Client: The target is large ribosomal subunit protein uL14 from Alphaproteobacteria: MIQMQTRLNVADNTGAKNVMCIKVLGGAGRRFAVPGDVIVVSVKSALPKTKGAKVKKGAVHKALVVRSAKGLKRNDGSLIAFSENAAILLKADGEPLGTRIFGPVPKELRQGYMKVVSLAPEVY

The starting nanobody, numbered sequentially along its chain, is: EVQLVESGGGLVQAGGSLRLSCVASGITLFDDVMAWYRQPPGNERDWVATIYGEMTFYADSVKGRFTVSRDNAKNTLYLQMNSLEPEDTATYYCWDLDRDIWGQGTLVTVSS

A model of the two together, with the target as the first chain:
Amino acid sequence: MIQMQTRLNVADNTGAKNVMCIKVLGGAGRRFAVPGDVIVVSVKSALPKTKGAKVKKGAVHKALVVRSAKGLKRNDGSLIAFSENAAILLKADGEPLGTRIFGPVPKELRQGYMKVVSLAPEVY
Amino acid sequence: EVQLVESGGGLVQAGGSLRLSCVASGITLFDDVMAWYRQPPGNERDWVATIYGEMTFYADSVKGRFTVSRDNAKNTLYLQMNSLEPEDTATYYCWDLDRDIWGQGTLVTVSS
């Protein structure tokens, strides 16, 4: 369950390593995000610019939640849970900021985020 | 129609101060994440500061010198810039992250 002040690992190649959720988008009063939701994050750690980072520590970005430690129970009785909370950074237009996605993403992202699914190494 | 209009830029000597304003029309800024960016001559836009509610965030290069604030009654975002240096020379833009709307920019030139 992702909410304000939740820390997330970054699952793309932007150079950001860890982010903190500062706002859950999608309507007034919304407090919790799940994989497939867009949040606003501040970058808490990142690679130095000299190592190719596309982002700076402290900068604020939209991000797509791609993994949650809480997991999701599906209609077939399976449970899809991850060992981490993870997000990828987005450009202002909603497209991925990075060019690669690390680790699996849930198939539910096919609704609205097919490019993200196409860039992921595995879809569960 | 929604617009953001920056003002307050100009020429200032190093060590000086300047206050930028960003007035919004067609929207209220109350619940939006707002930011200042700057574009130095010949370079990409670079993040400066962000405000959401009572939370503020600053680039390391401006911490302690710049202050972002808002006046919801005037629907205006501010950037107070103190102890200005020549490397602060840039066009400064305000940005509404929620709506993805940029202002036209205001030029700040800091002479040595």

Consultant: Every structure and outcome here is a computed view of the interface, not a laboratory measurement.

Client: Do L97W and D100E together improve recognition of the target?

Consultant: No, predicted recognition worsens sharply. In the reference, our best design so far, CDR3's L97 rests against target V40 and K62, and D100 against target A92. With both enlarged, no reliable binding arrangement emerges. Crowding is plausible, but neither edit can be blamed individually.

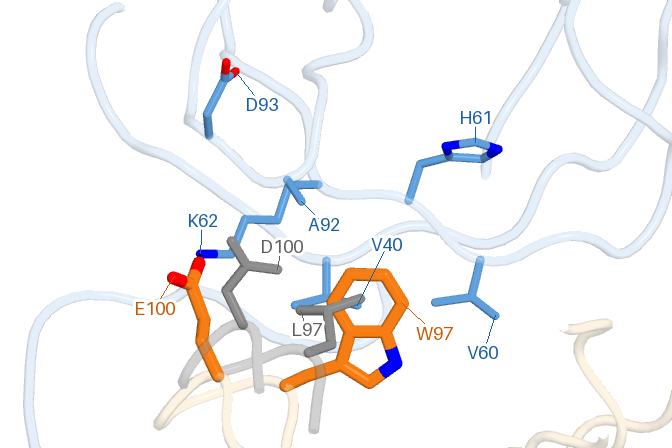
L97W and D100E near target V40, K62 and A92, with old side chains gray, new ones orange and target residues blue. These views use one predicted model apiece and draw its polar contacts as dashes; the text goes by what most predictions agree on, which may be fewer bonds.

Client: True or false: F57Y would outperform the reference.

Consultant: False, it is predicted to underperform. F57 in CDR2 covers target I22, S42 and V60. Tyrosine keeps the two hydrophobic partners but loses S42, while binder M55 picks up target M4. The added hydroxyl seems to offer nothing useful.

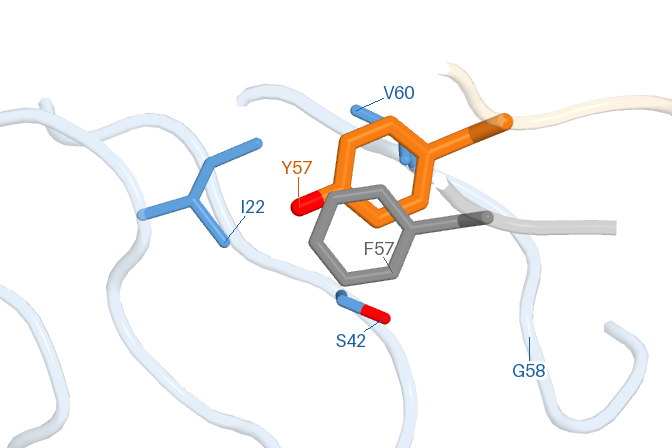
F57Y beside target I22, S42 and V60.

Client: Does T50I improve complementarity at the interface?

Consultant: No, modelled binding worsens greatly. T50 in CDR2 sits against target V60. Isoleucine might seem a natural partner for valine, yet the complex becomes uncertain. Perhaps space is tight, or threonine's hydroxyl matters.

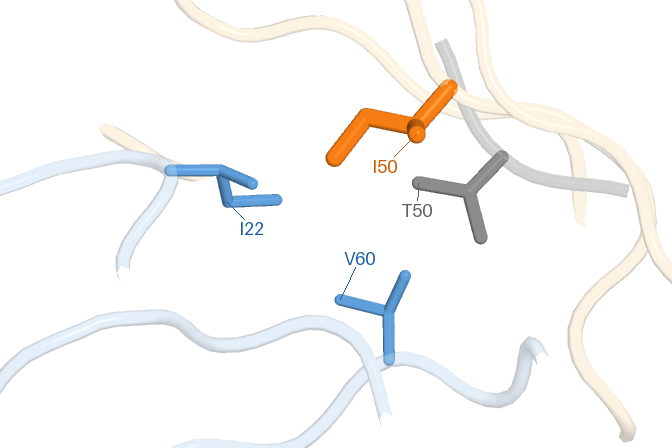
T50I beside target I22 and V60.

Client: Is T50Y better, worse or the same as the reference?

Consultant: Worse, in the prediction. Tyrosine keeps the contact with target V60 and adds a hydrogen bond to its backbone. That bond may soften the cost of a larger residue, but the design still trails the one with threonine.

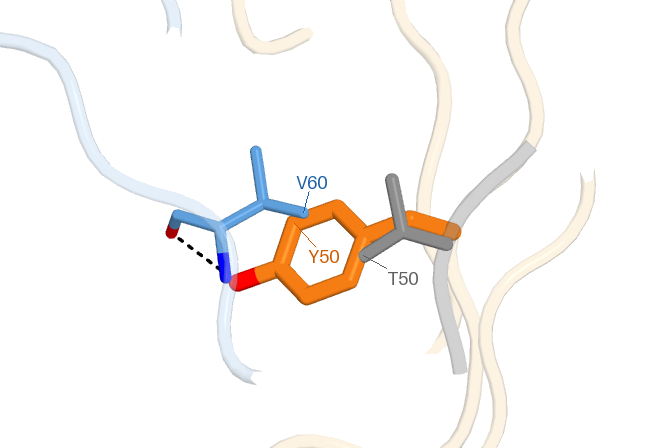
T50Y beside target V60.

Client: Would D98R tighten or loosen the grip?

Consultant: Loosen it considerably, by prediction. D98 in CDR3 forms a salt bridge with target K23, whereas the arginine design has no dependable placement. Facing a lysine with another positive charge probably turns attraction into repulsion.

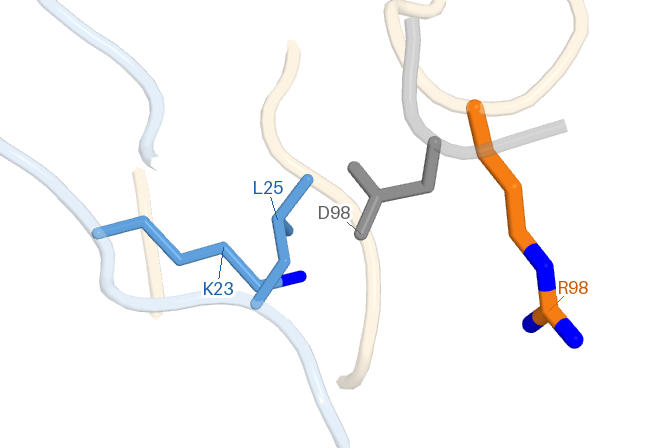
D98R beside target K23 and L25.

Client: Say we engineer V33A into the binder. Gain, loss or no real change?

Consultant: A large predicted loss. V33 in CDR1 leans on target V40, and with alanine the binder finds no convincing fit. In this design, the smaller side chain may leave a hydrophobic gap unfilled.

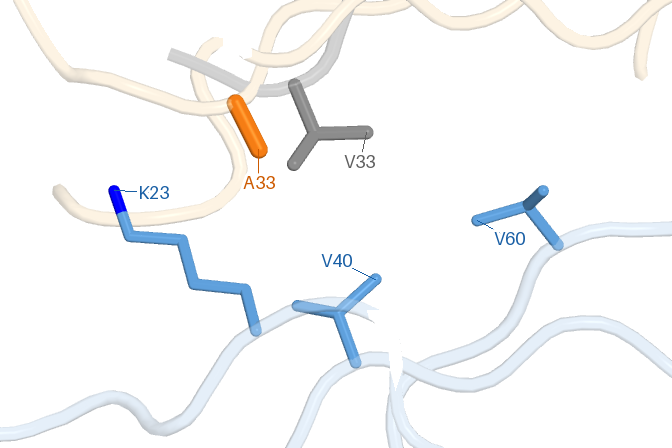
V33A beside target K23, V40 and V60.

Client: Does D100N confer improved recognition?

Consultant: Yes, computed recognition improves, making this the new reference. Asparagine touches target A92 just as aspartate did, so the contacts don't explain the gain. Shedding a negative charge near target D93 is one possibility.

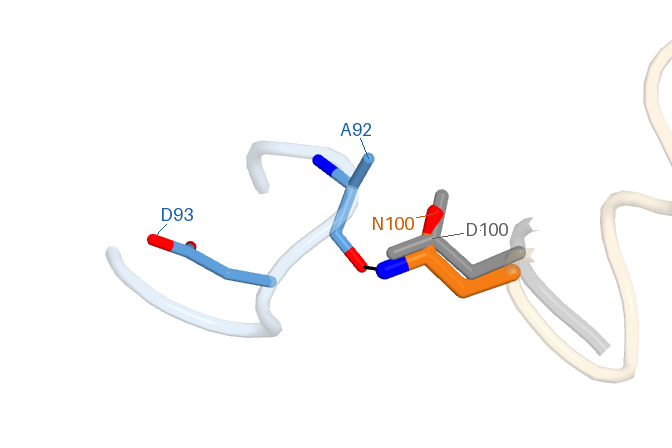
D100N beside target A92 and D93.

Client: True or false: L97M would beat this reference.

Consultant: True, it is expected to, and we carry it forward. Leucine here touches target V40, V60, H61 and K62. Methionine gives up V40, keeps the others and gains a backbone hydrogen bond with K62, perhaps because its flexible chain lets the loop settle differently.

Elsewhere, binder V33 reaches target K23 and binder W47 reaches target V60. Binder D46 loses its salt bridge to target K56, and binder N100 leaves target A92.

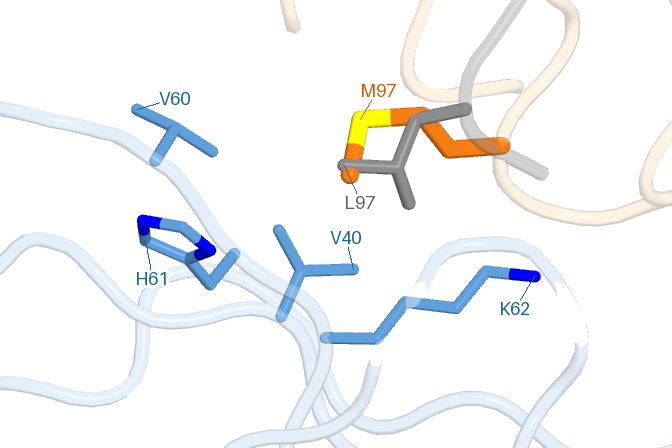
L97M beside target V40, V60, H61 and K62.

Client: With those edits in place, does F57Y improve complementarity?

Consultant: No, predicted binding is essentially unchanged, so F57 stays. Tyrosine again holds target I22 and V60 while losing S42. The same edit was costly earlier, which suggests its effect depends on the rest of the binder.

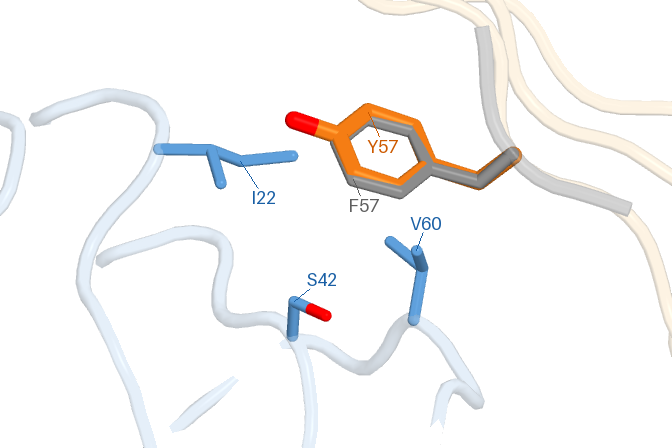
F57Y beside target I22, S42 and V60.

Client: Is the design with Y52N and D98P better, worse or the same?

Consultant: Much worse, as modelled. Y52 in CDR2 lies against target I22 and K23; asparagine trades that for a hydrogen bond to the I22 backbone. Proline at 98 touches target L25 but forfeits the K23 salt bridge.

Binder M97 gains target V40 and binder W102 gains target A92, without rescuing the design. Both edits remove a partner of target K23, so either or both could be responsible.

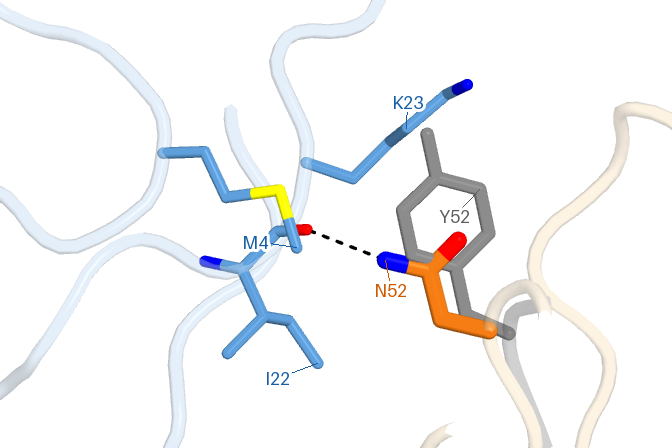
Y52N beside target M4, I22 and K23.

Client: Would Y52V tighten or loosen the hold?

Consultant: Loosen it greatly, the prediction says. Valine still meets target I22 and K23, although binder M97 slips off target V60. Reaching the same partners is apparently not enough: a broad ring probably covers them better than a short, branched side chain.

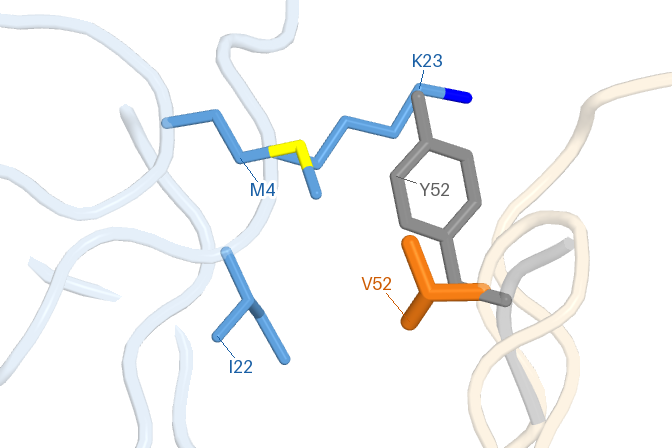
Y52V beside target M4, I22 and K23.

Client: Say we introduce F57K and D98L. Gain, loss or no real change?

Consultant: A heavy predicted loss, with no trustworthy arrangement of the complex. The pair replaces the ring over target I22, S42 and V60 with a charged chain, and removes the acid paired with target K23. Either could hurt, and this design cannot separate them.

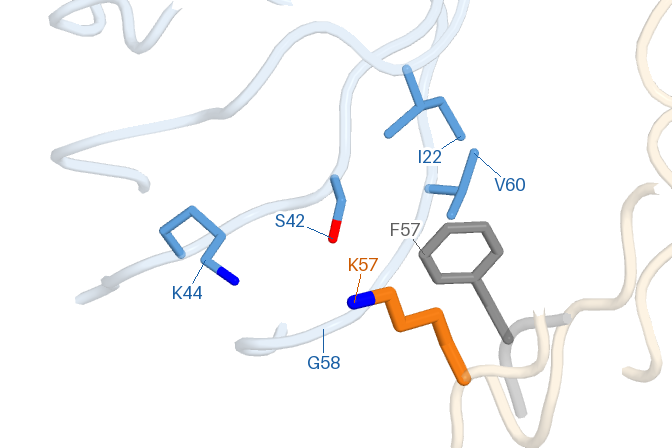
F57K beside target I22, S42, K44 and V60.

Client: Does W95I give better recognition?

Consultant: No, modelled recognition worsens. W95 in CDR3 spans target K62 and A92, while isoleucine makes no lasting contact with the target. It is hydrophobic too, but presumably lacks tryptophan's reach.

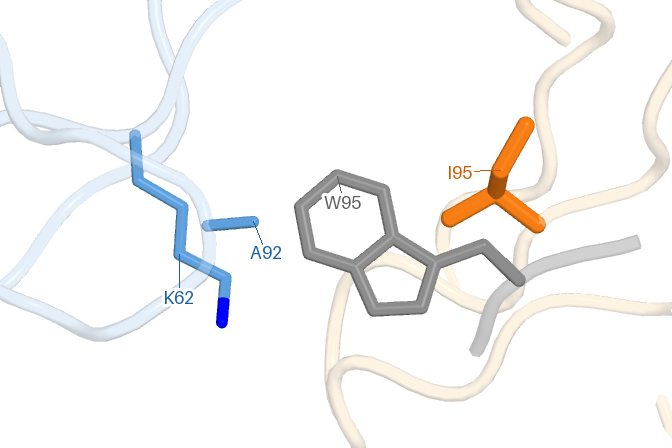
W95I beside target K62 and A92.

Client: True or false: D31N would outperform the reference.

Consultant: False, the two are predicted roughly to tie, and D31 stays. With either residue, this CDR1 position makes a backbone hydrogen bond with target K23. The salt bridge D31 made in the starting design is already absent from the reference, which may be why its charge is dispensable.

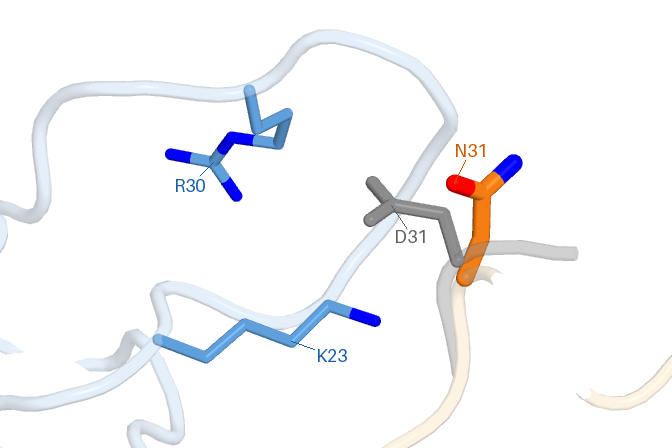
D31N beside target K23 and R30.

Client: Do L29I and V33A together improve complementarity?

Consultant: Yes, predicted binding improves, and this becomes the reference. CDR1 position 29 has no consistent target contact before or after. A33 only grazes target K23 and V40, which valine pressed against. Meanwhile binder M97 gains target V40, and binder D98 adds close packing with target K23.

Alanine may make room for CDR3 to settle closer. But V33A alone fared badly in the starting design, and the reversal could involve L29I, the intervening CDR3 edits or both.

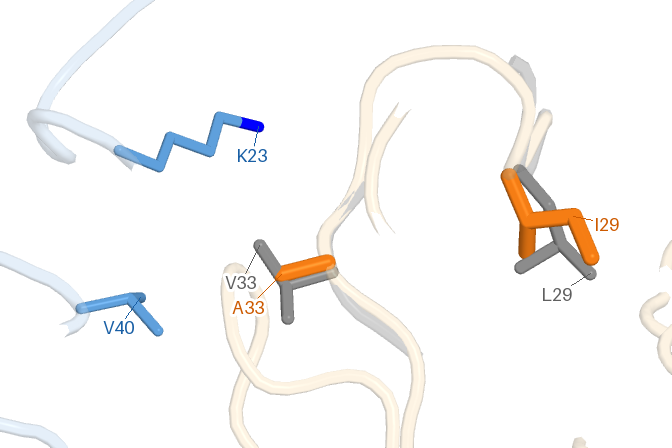
V33A and L29I, shown with target K23 and V40.

Client: Is Y52K better, worse or the same as the reference?

Consultant: Far worse, by prediction. Tyrosine contacts target I22 and K23, whereas lysine keeps only K23 and brings a like charge beside it. As with valine, losing the ring's broad surface is a likely cost.

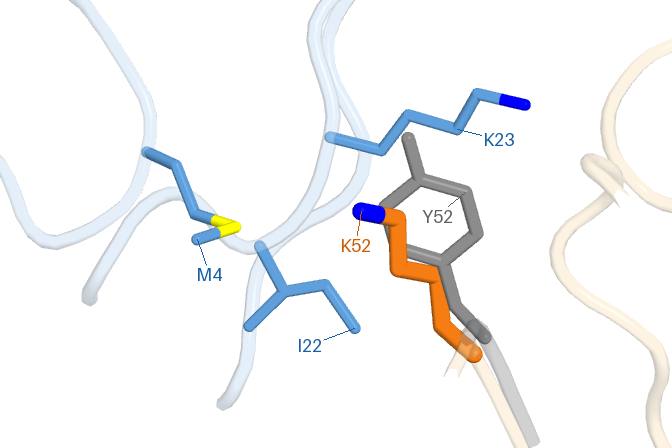
Y52K beside target M4, I22 and K23.

Client: Which design is best overall?

Consultant: The one carrying L29I, V33A, L97M and D100N. It has a confidently modelled interface and is predicted to bind far better than the start.

Its sequence is: EVQLVESGGGLVQAGGSLRLSCVASGITIFDDAMAWYRQPPGNERDWVATIYGEMTFYADSVKGRFTVSRDNAKNTLYLQMNSLEPEDTATYYCWDMDRNIWGQGTLVTVSS

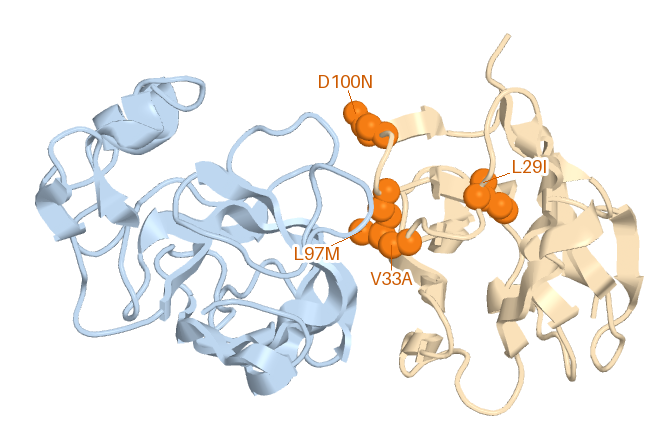
The whole final complex, with the target pale blue, the binder pale orange and side chains that differ from the start as orange spheres.

Client: So what does this target want from a binder?

Consultant: The predictions favor broad, nonpolar cover for the strand surface around target I22, V40 and V60, with an acid beside target K23. On the binder, that means tyrosine at 52, phenylalanine at 57 and a compact threonine at 50, supported by M55 on target I22 and framework W47 across target G58, A59 and V60.

In CDR3, they favor tryptophan at 95 over target K62 and A92, flexible methionine at 97 against target V40, V60 and K62, and aspartate at 98 for the K23 salt bridge. Neutral asparagine is preferred to aspartate at 100. Position 31 keeps its backbone hydrogen bond with either of those residues, while alanine at 33 is favored only alongside the other final edits.

They argue against replacing the rings at 52 or 95 with nonaromatic side chains, enlarging 50, or putting positive charge at 52 or 98, next to target K23.